User: Which surface of the target does the binder cover? The target is a GNAT family N-acetyltransferase from Parvularculaceae, possibly one domain of it.

Target sequence: MSVILRKTDPQGDAEALHRIYGDAESCRYLPDPHFATVEETVSKLSEWVNGAPQSDWAIVFEGDVVGRVTIYEKPNGVWEIGIMVTPKTRGRGIAVAGCQEAIDRVDAASKPRRIIADIDPDNAGSIALFERLGFKLEGVLRKEWVTHLGVRDTCLYALIDDDPRPWRSA

Starting minibinder, 66 residues: MDRKEKDDVLDVLYGYFKRMRDLIERLRDASDSGDDEEEERLARQLRRLVRNFLEDYEYYLRRFAE

Here is the predicted structure of the unmutated complex.
């Protein structure tokens, strides 16, 4: 499976990424509900790209923007990964491939000791994805977040520098 | 990298050139018309696009030339 990561372009990618951020089911486990308009998606992508994360990439598959992967540095040198793909590309290994490439880039550039994923316990797809990537569950944080669904627990997954990256054979 | 991956990478890199050309042309138009606010906005966009291009370019061409 081949995907290309390139830096997210809020204006150029918003229409494609609105298939995610304008879709209620895709946004179910995000803090905020889906956006009504592509213009809201442009605004939010611009905010995210401009406000901070050093690694915010569009996932390109067969010439189309099909997702977005981010890995950003938190205080104390811990990094956090997030991944979204369009509904029509799910189940094809695209999210896995995007995460593998993003982690490889950040490993090469910054060598983080620890990358985390916060995953709603009901988000079975995301849990399966990060377990496949070799992330290990460290705990369930009760009543950790308030989202558009109300008060939510979260599963804290981590991949540390000592952990194998299963997609690398040697 | 296989041939399809190489083609996809080249398409991404080519897309950067097209976007940079568009921004430079628009920056020239803003400068010629004396629209200082638009000129500053476009210059910021172009700086960001160039930085993104250099990061993606260095990453992918290294892999291309293996």

Expert: The site spans the target's N-terminal strand, the loop after it, and parts of a neighboring strand and nearby helices. Everything said here about binding, including each structure and outcome, is computed rather than measured.

User: What does alanine in place of the binder's Tyr57 do?

Expert: It outperforms the start in silico and becomes the working design. The start has no reliable predicted pose, and Ala57, in helix 2, makes no lasting target contact, so contacts leave the gain unexplained.

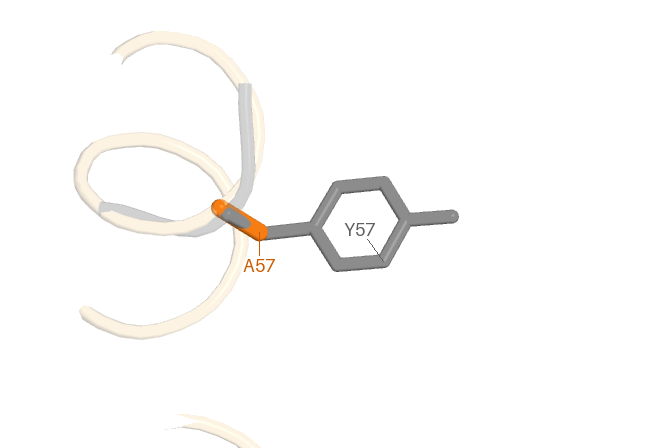
Alanine in place of Tyr57, with no target residue near enough to draw; close-ups show old side chains gray, new ones orange and target residues blue. In every panel, a dashed line is a polar contact in that particular model; the description keeps to bonds found in a majority of the models.

User: Next, histidine in place of Arg19, leucine in place of Arg51 and methionine in place of Glu55?

Expert: The trio underperforms badly in silico and is dropped. Binder Arg19 and Glu55 had salt bridges to target Asp9 and Lys7 respectively, while Arg51 had no steady partner. The variant cannot be placed confidently. Losing both bridges may be why, but no single substitution can be blamed.

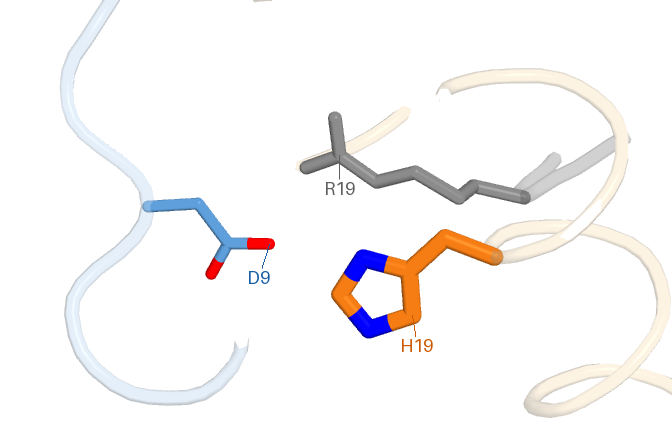
Histidine in place of Arg19, with target Asp9.

User: And arginine in place of Glu5?

Expert: This outperforms the working design by far in silico and is kept. Glu5, in helix 1, touched only target Ser2. Arginine keeps that hydrogen bond, adds one to the target's Val3 backbone, lies against its Ile4 and forms a salt bridge with its Glu101. A long, positive side chain apparently suits this spot, although binder Tyr59 loses its hydrogen bond to Glu101.

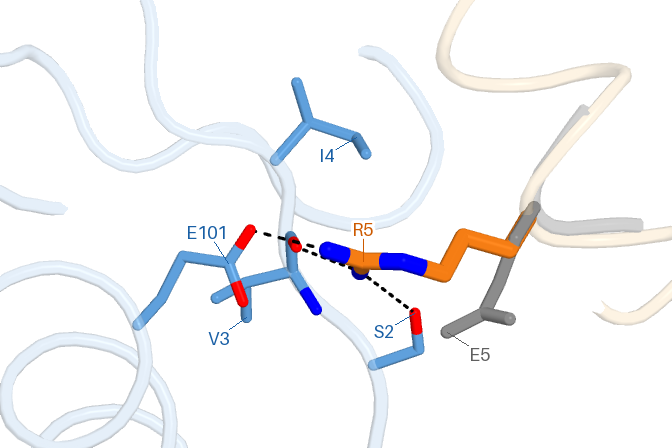
Arginine in place of Glu5, with target Ser2, Val3, Ile4 and Glu101.

User: What about aspartate in place of Asn52?

Expert: It outperforms in silico and carries forward. Both side chains rest against target Lys7, but aspartate adds a salt bridge with little change in shape, the likely benefit. Binder Tyr60 also gains contact with target Glu101.

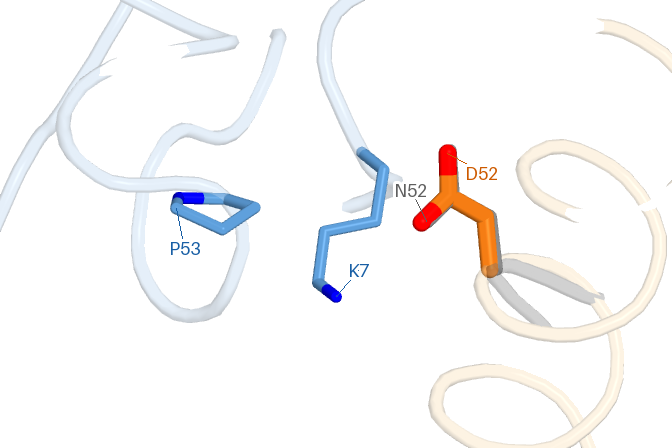
Aspartate in place of Asn52, with target Lys7 and Pro53.

User: Serine in place of Arg62?

Expert: The two tie in silico, so Arg62 stays. Neither residue engages the target steadily from this end of helix 2.

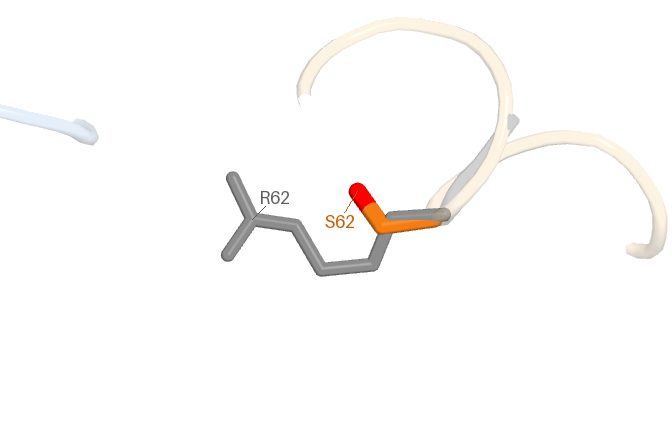
Serine in place of Arg62, with no target residue close enough to draw.

User: How does alanine in place of Asp8 fare?

Expert: About the same in silico, and it is not adopted. Either residue sits against target Ile4, suggesting that this contact needs no charge.

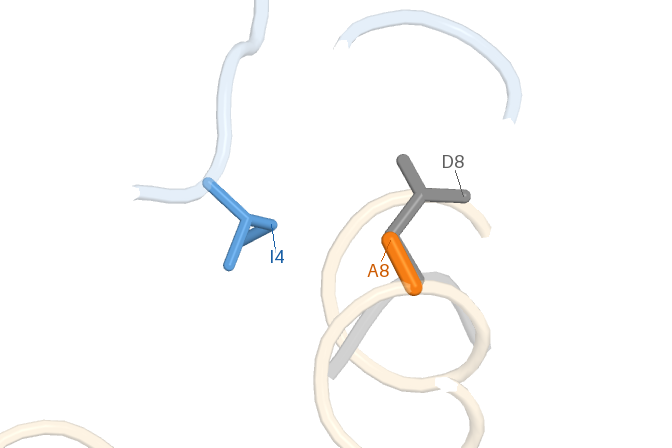
Alanine in place of Asp8, with target Ile4.

User: Suppose we put glutamate in place of Asp52, phenylalanine in place of Tyr59 and leucine in place of Tyr60?

Expert: That combination underperforms in silico and is set aside. Glu52 still touches target Lys7 but lacks the salt bridge, while Phe59 preserves contact with target Arg105. Leu60 retains target Ile4 but, having no hydroxyl, loses tyrosine's hydrogen bonds to the target's Leu5 backbone and Glu101. Either loss could matter.

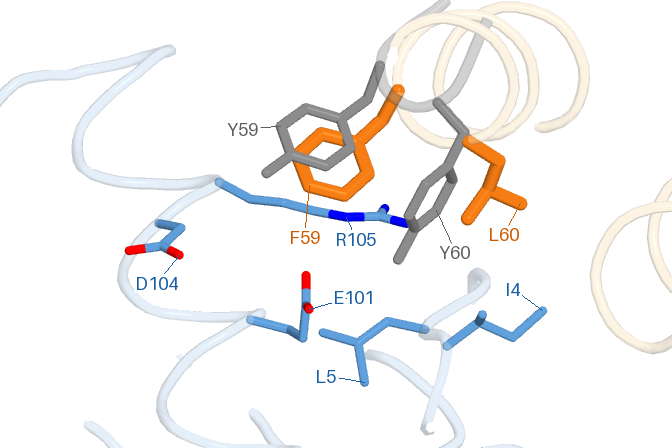
Leucine in place of Tyr60 and phenylalanine in place of Tyr59, with target Ile4, Leu5, Glu101, Asp104 and Arg105.

User: Lysine in place of Arg48?

Expert: Performance holds level in silico, and arginine remains. It only grazes target Asn50, and lysine, also positive, merely brushes target Val49 and Asn50.

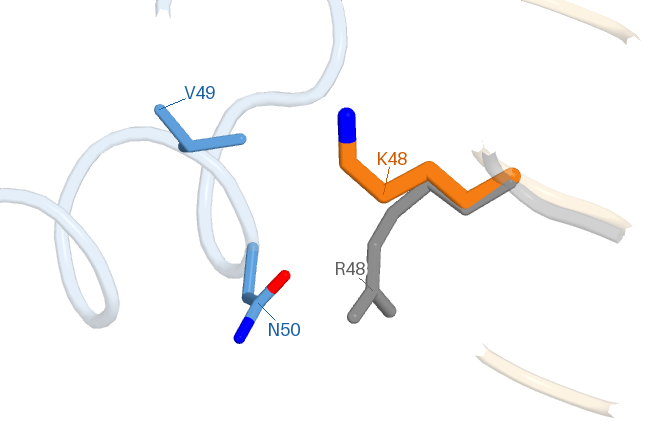
Lysine in place of Arg48, with target Val49 and Asn50.

User: What happens with arginine in place of Glu55?

Expert: The variant underperforms in silico, so Glu55 stays. Glutamate forms a salt bridge with target Lys7 and a hydrogen bond with target Gln54, whereas arginine only leans on Gln54. Reversing the charge beside a lysine probably accounts for the drop.

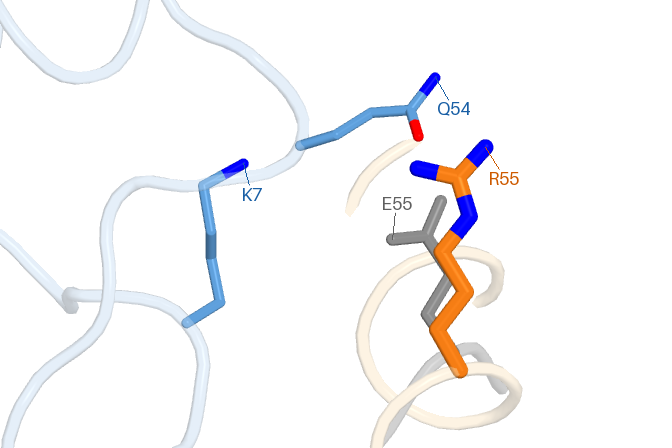
Arginine in place of Glu55, with target Lys7 and Gln54.

User: And proline in place of Asp56?

Expert: It underperforms severely in silico and is discarded. Asp56 lies against the target's Arg6, hydrogen-bonds to its Lys7 backbone and pairs with its Arg105. With proline, no dependable pose emerges. It cannot make those polar contacts and may also distort helix 2.

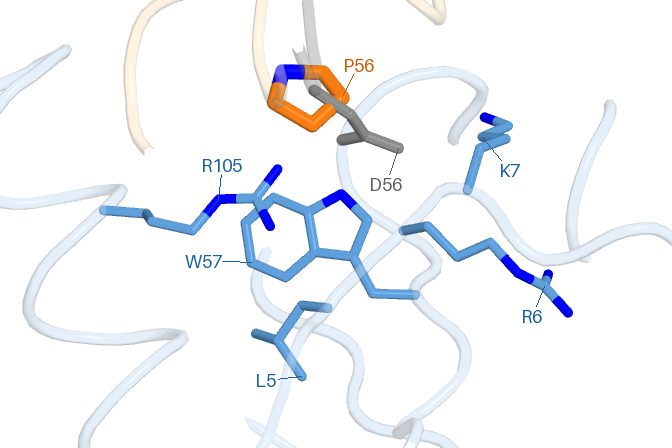
Proline in place of Asp56, with target Leu5, Arg6, Lys7, Trp57 and Arg105.

User: Now alanine in place of Glu39, arginine in place of Glu40 and asparagine in place of Asp52?

Expert: Together they underperform in silico, and none is kept. Binder positions 39 and 40 have no stable target contact before or after. Asn52 gives up the salt bridge to target Lys7, a plausible cause given the earlier gain with aspartate, though this step does not isolate it.

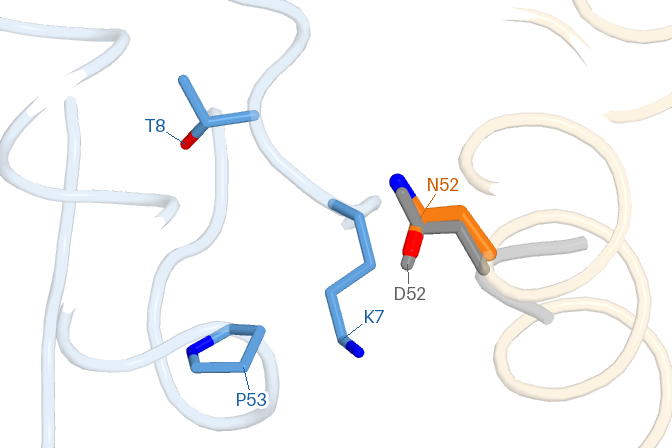
Asparagine in place of Asp52, with target Lys7, Thr8 and Pro53.

User: What of alanine in place of Asp8, leucine in place of Tyr16 and lysine in place of Arg47?

Expert: This set outperforms in silico, and all three enter the working design. Ala8 still meets target Ile4, and position 47 remains without a steady partner. Leu16 trades tyrosine's hydrogen bond to the target's Lys7 backbone for packing against its Arg6. Binder Val12 and Arg19 gain contact with target Val60 and Gly12 respectively, while binder Tyr60 leaves target Glu101. Helix 1 may sit more snugly. Ala8 alone made no difference earlier, but the credit cannot be assigned to any one substitution.

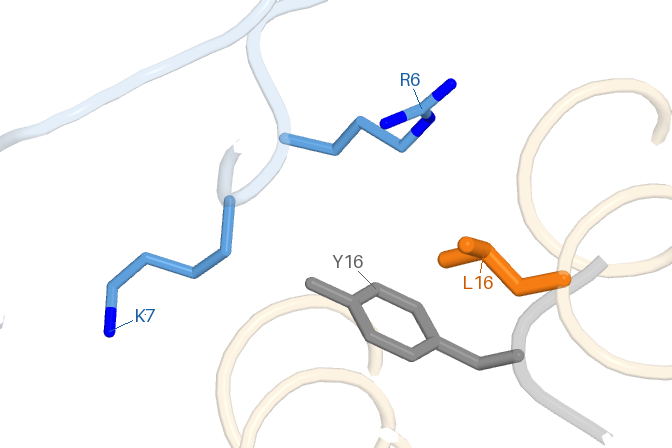
Leucine in place of Tyr16, with target Arg6 and Lys7.

User: How about histidine in place of Arg19, by itself?

Expert: It underperforms heavily in silico, and Arg19 is retained. Despite lying near the target's positive Arg6, arginine forms salt bridges with target Asp9 and Asp13 and hydrogen-bonds to the target's Gly12 backbone. Histidine, shorter and mostly neutral, scarcely reaches Asp9, so both length and charge seem important.

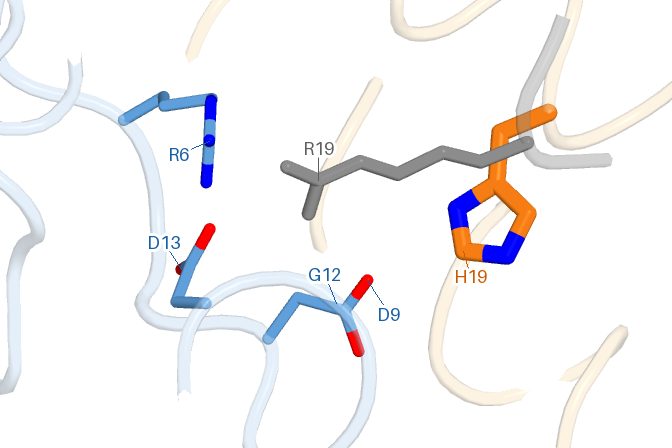
Histidine in place of Arg19, with target Arg6, Asp9, Gly12 and Asp13.

User: Arginine in place of Gln45?

Expert: The result is essentially unchanged in silico, so Gln45 stays. Arginine keeps the contact with target Gln11, adds a hydrogen bond to it and forms a salt bridge with target Asp9. The contacts do not explain why this brings no gain.

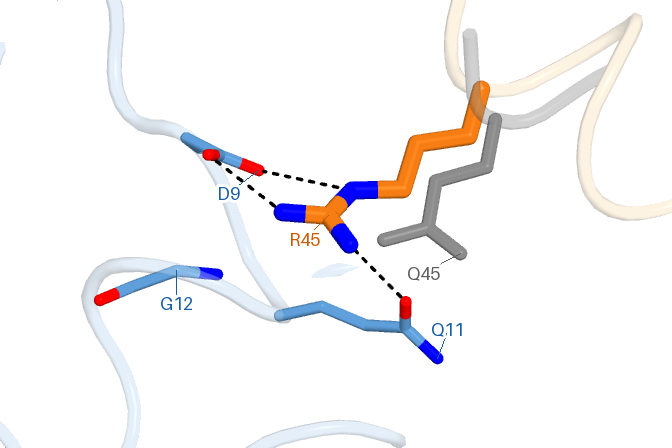
Arginine in place of Gln45, with target Asp9, Gln11 and Gly12.

User: Glutamate in place of Val12?

Expert: In silico it underperforms by a wide margin and is rejected. Valine nestles against target Ile4, Arg6 and Val60. Glutamate gains a salt bridge with Arg6, but holding a charge against the two nonpolar residues probably costs more. Binder Arg5 also loses target Ile4, and binder Arg19 loses target Gly12.

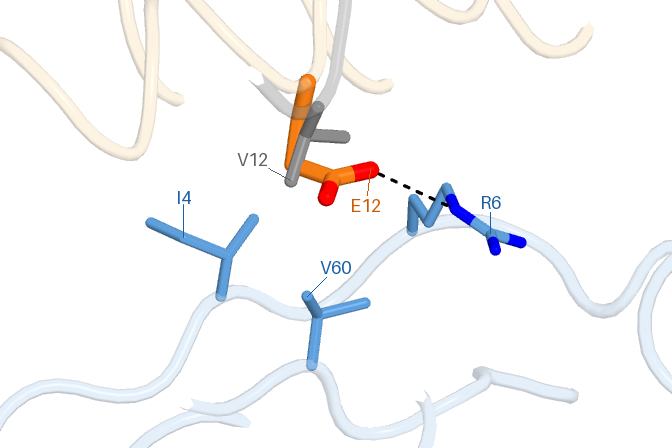
Glutamate in place of Val12, with target Ile4, Arg6 and Val60.

User: And arginine in place of Val12, lysine in place of Arg19 and proline in place of Asp52?

Expert: These greatly underperform in silico, leaving the working design as it was. The predicted pose is too uncertain to give new contacts. Val12's nonpolar packing, Arg19's polar network and Asp52's salt bridge are all put at risk, and proline may bend helix 2, so the causes cannot be separated.

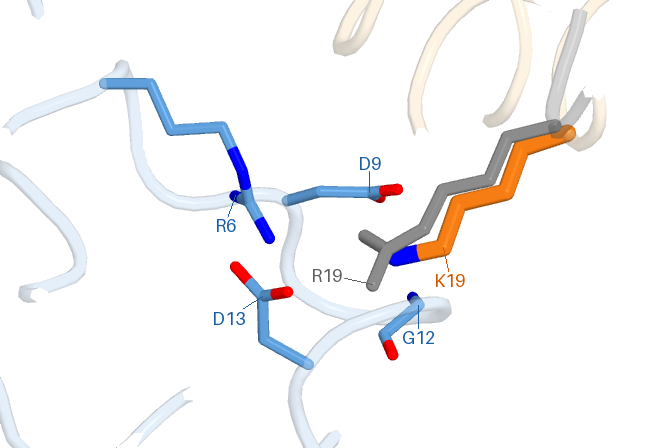
Lysine in place of Arg19, laid onto the earlier design's pose, with target Arg6, Asp9, Gly12 and Asp13.

User: Which design is best overall, and what does this target want?

Expert: The working design, carrying Arg5, Ala8, Leu16, Lys47, Asp52 and Ala57, far outperforms the start in silico and has a confidently predicted interface.

Final sequence: MDRKRKDAVLDVLYGLFKRMRDLIERLRDASDSGDDEEEERLARQLKRLVRDFLEDAEYYLRRFAE

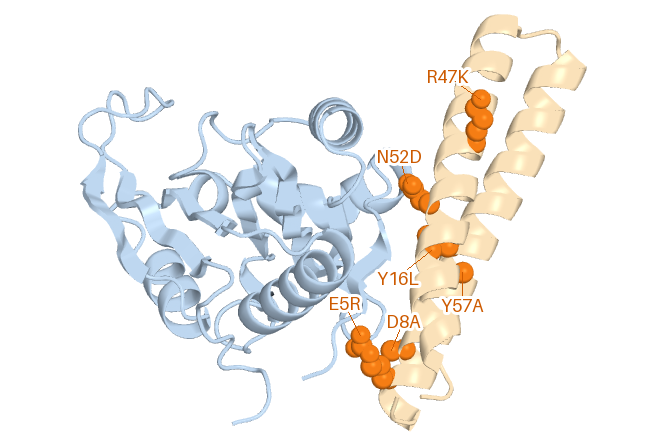
The whole final complex, with the target pale blue, the binder pale orange and side chains that differ from the start as orange spheres.

On binder helix 1, the predictions favor arginine at 5, reaching target Glu101, and at 19, reaching target Asp9 and Asp13. Between them, a small nonpolar residue at 12 suits target Ile4 and Val60, with Ala8 and Leu16 packing alongside.

On helix 2, they favor aspartate at 52 and glutamate at 55 around target Lys7, and aspartate at 56 against that residue's backbone. Binder Tyr59 and Tyr60 rest on target Arg105, with Tyr60 also bonding to the target's Leu5 backbone, though neither is tested alone. Binder positions 45, 48 and 62 tolerate the substitutions tried.

The predictions argue against charge at binder position 12, histidine at 19, positive charge at 55 and proline within helix 2. An added salt bridge is no guarantee of better predicted binding, especially where it intrudes on nonpolar packing.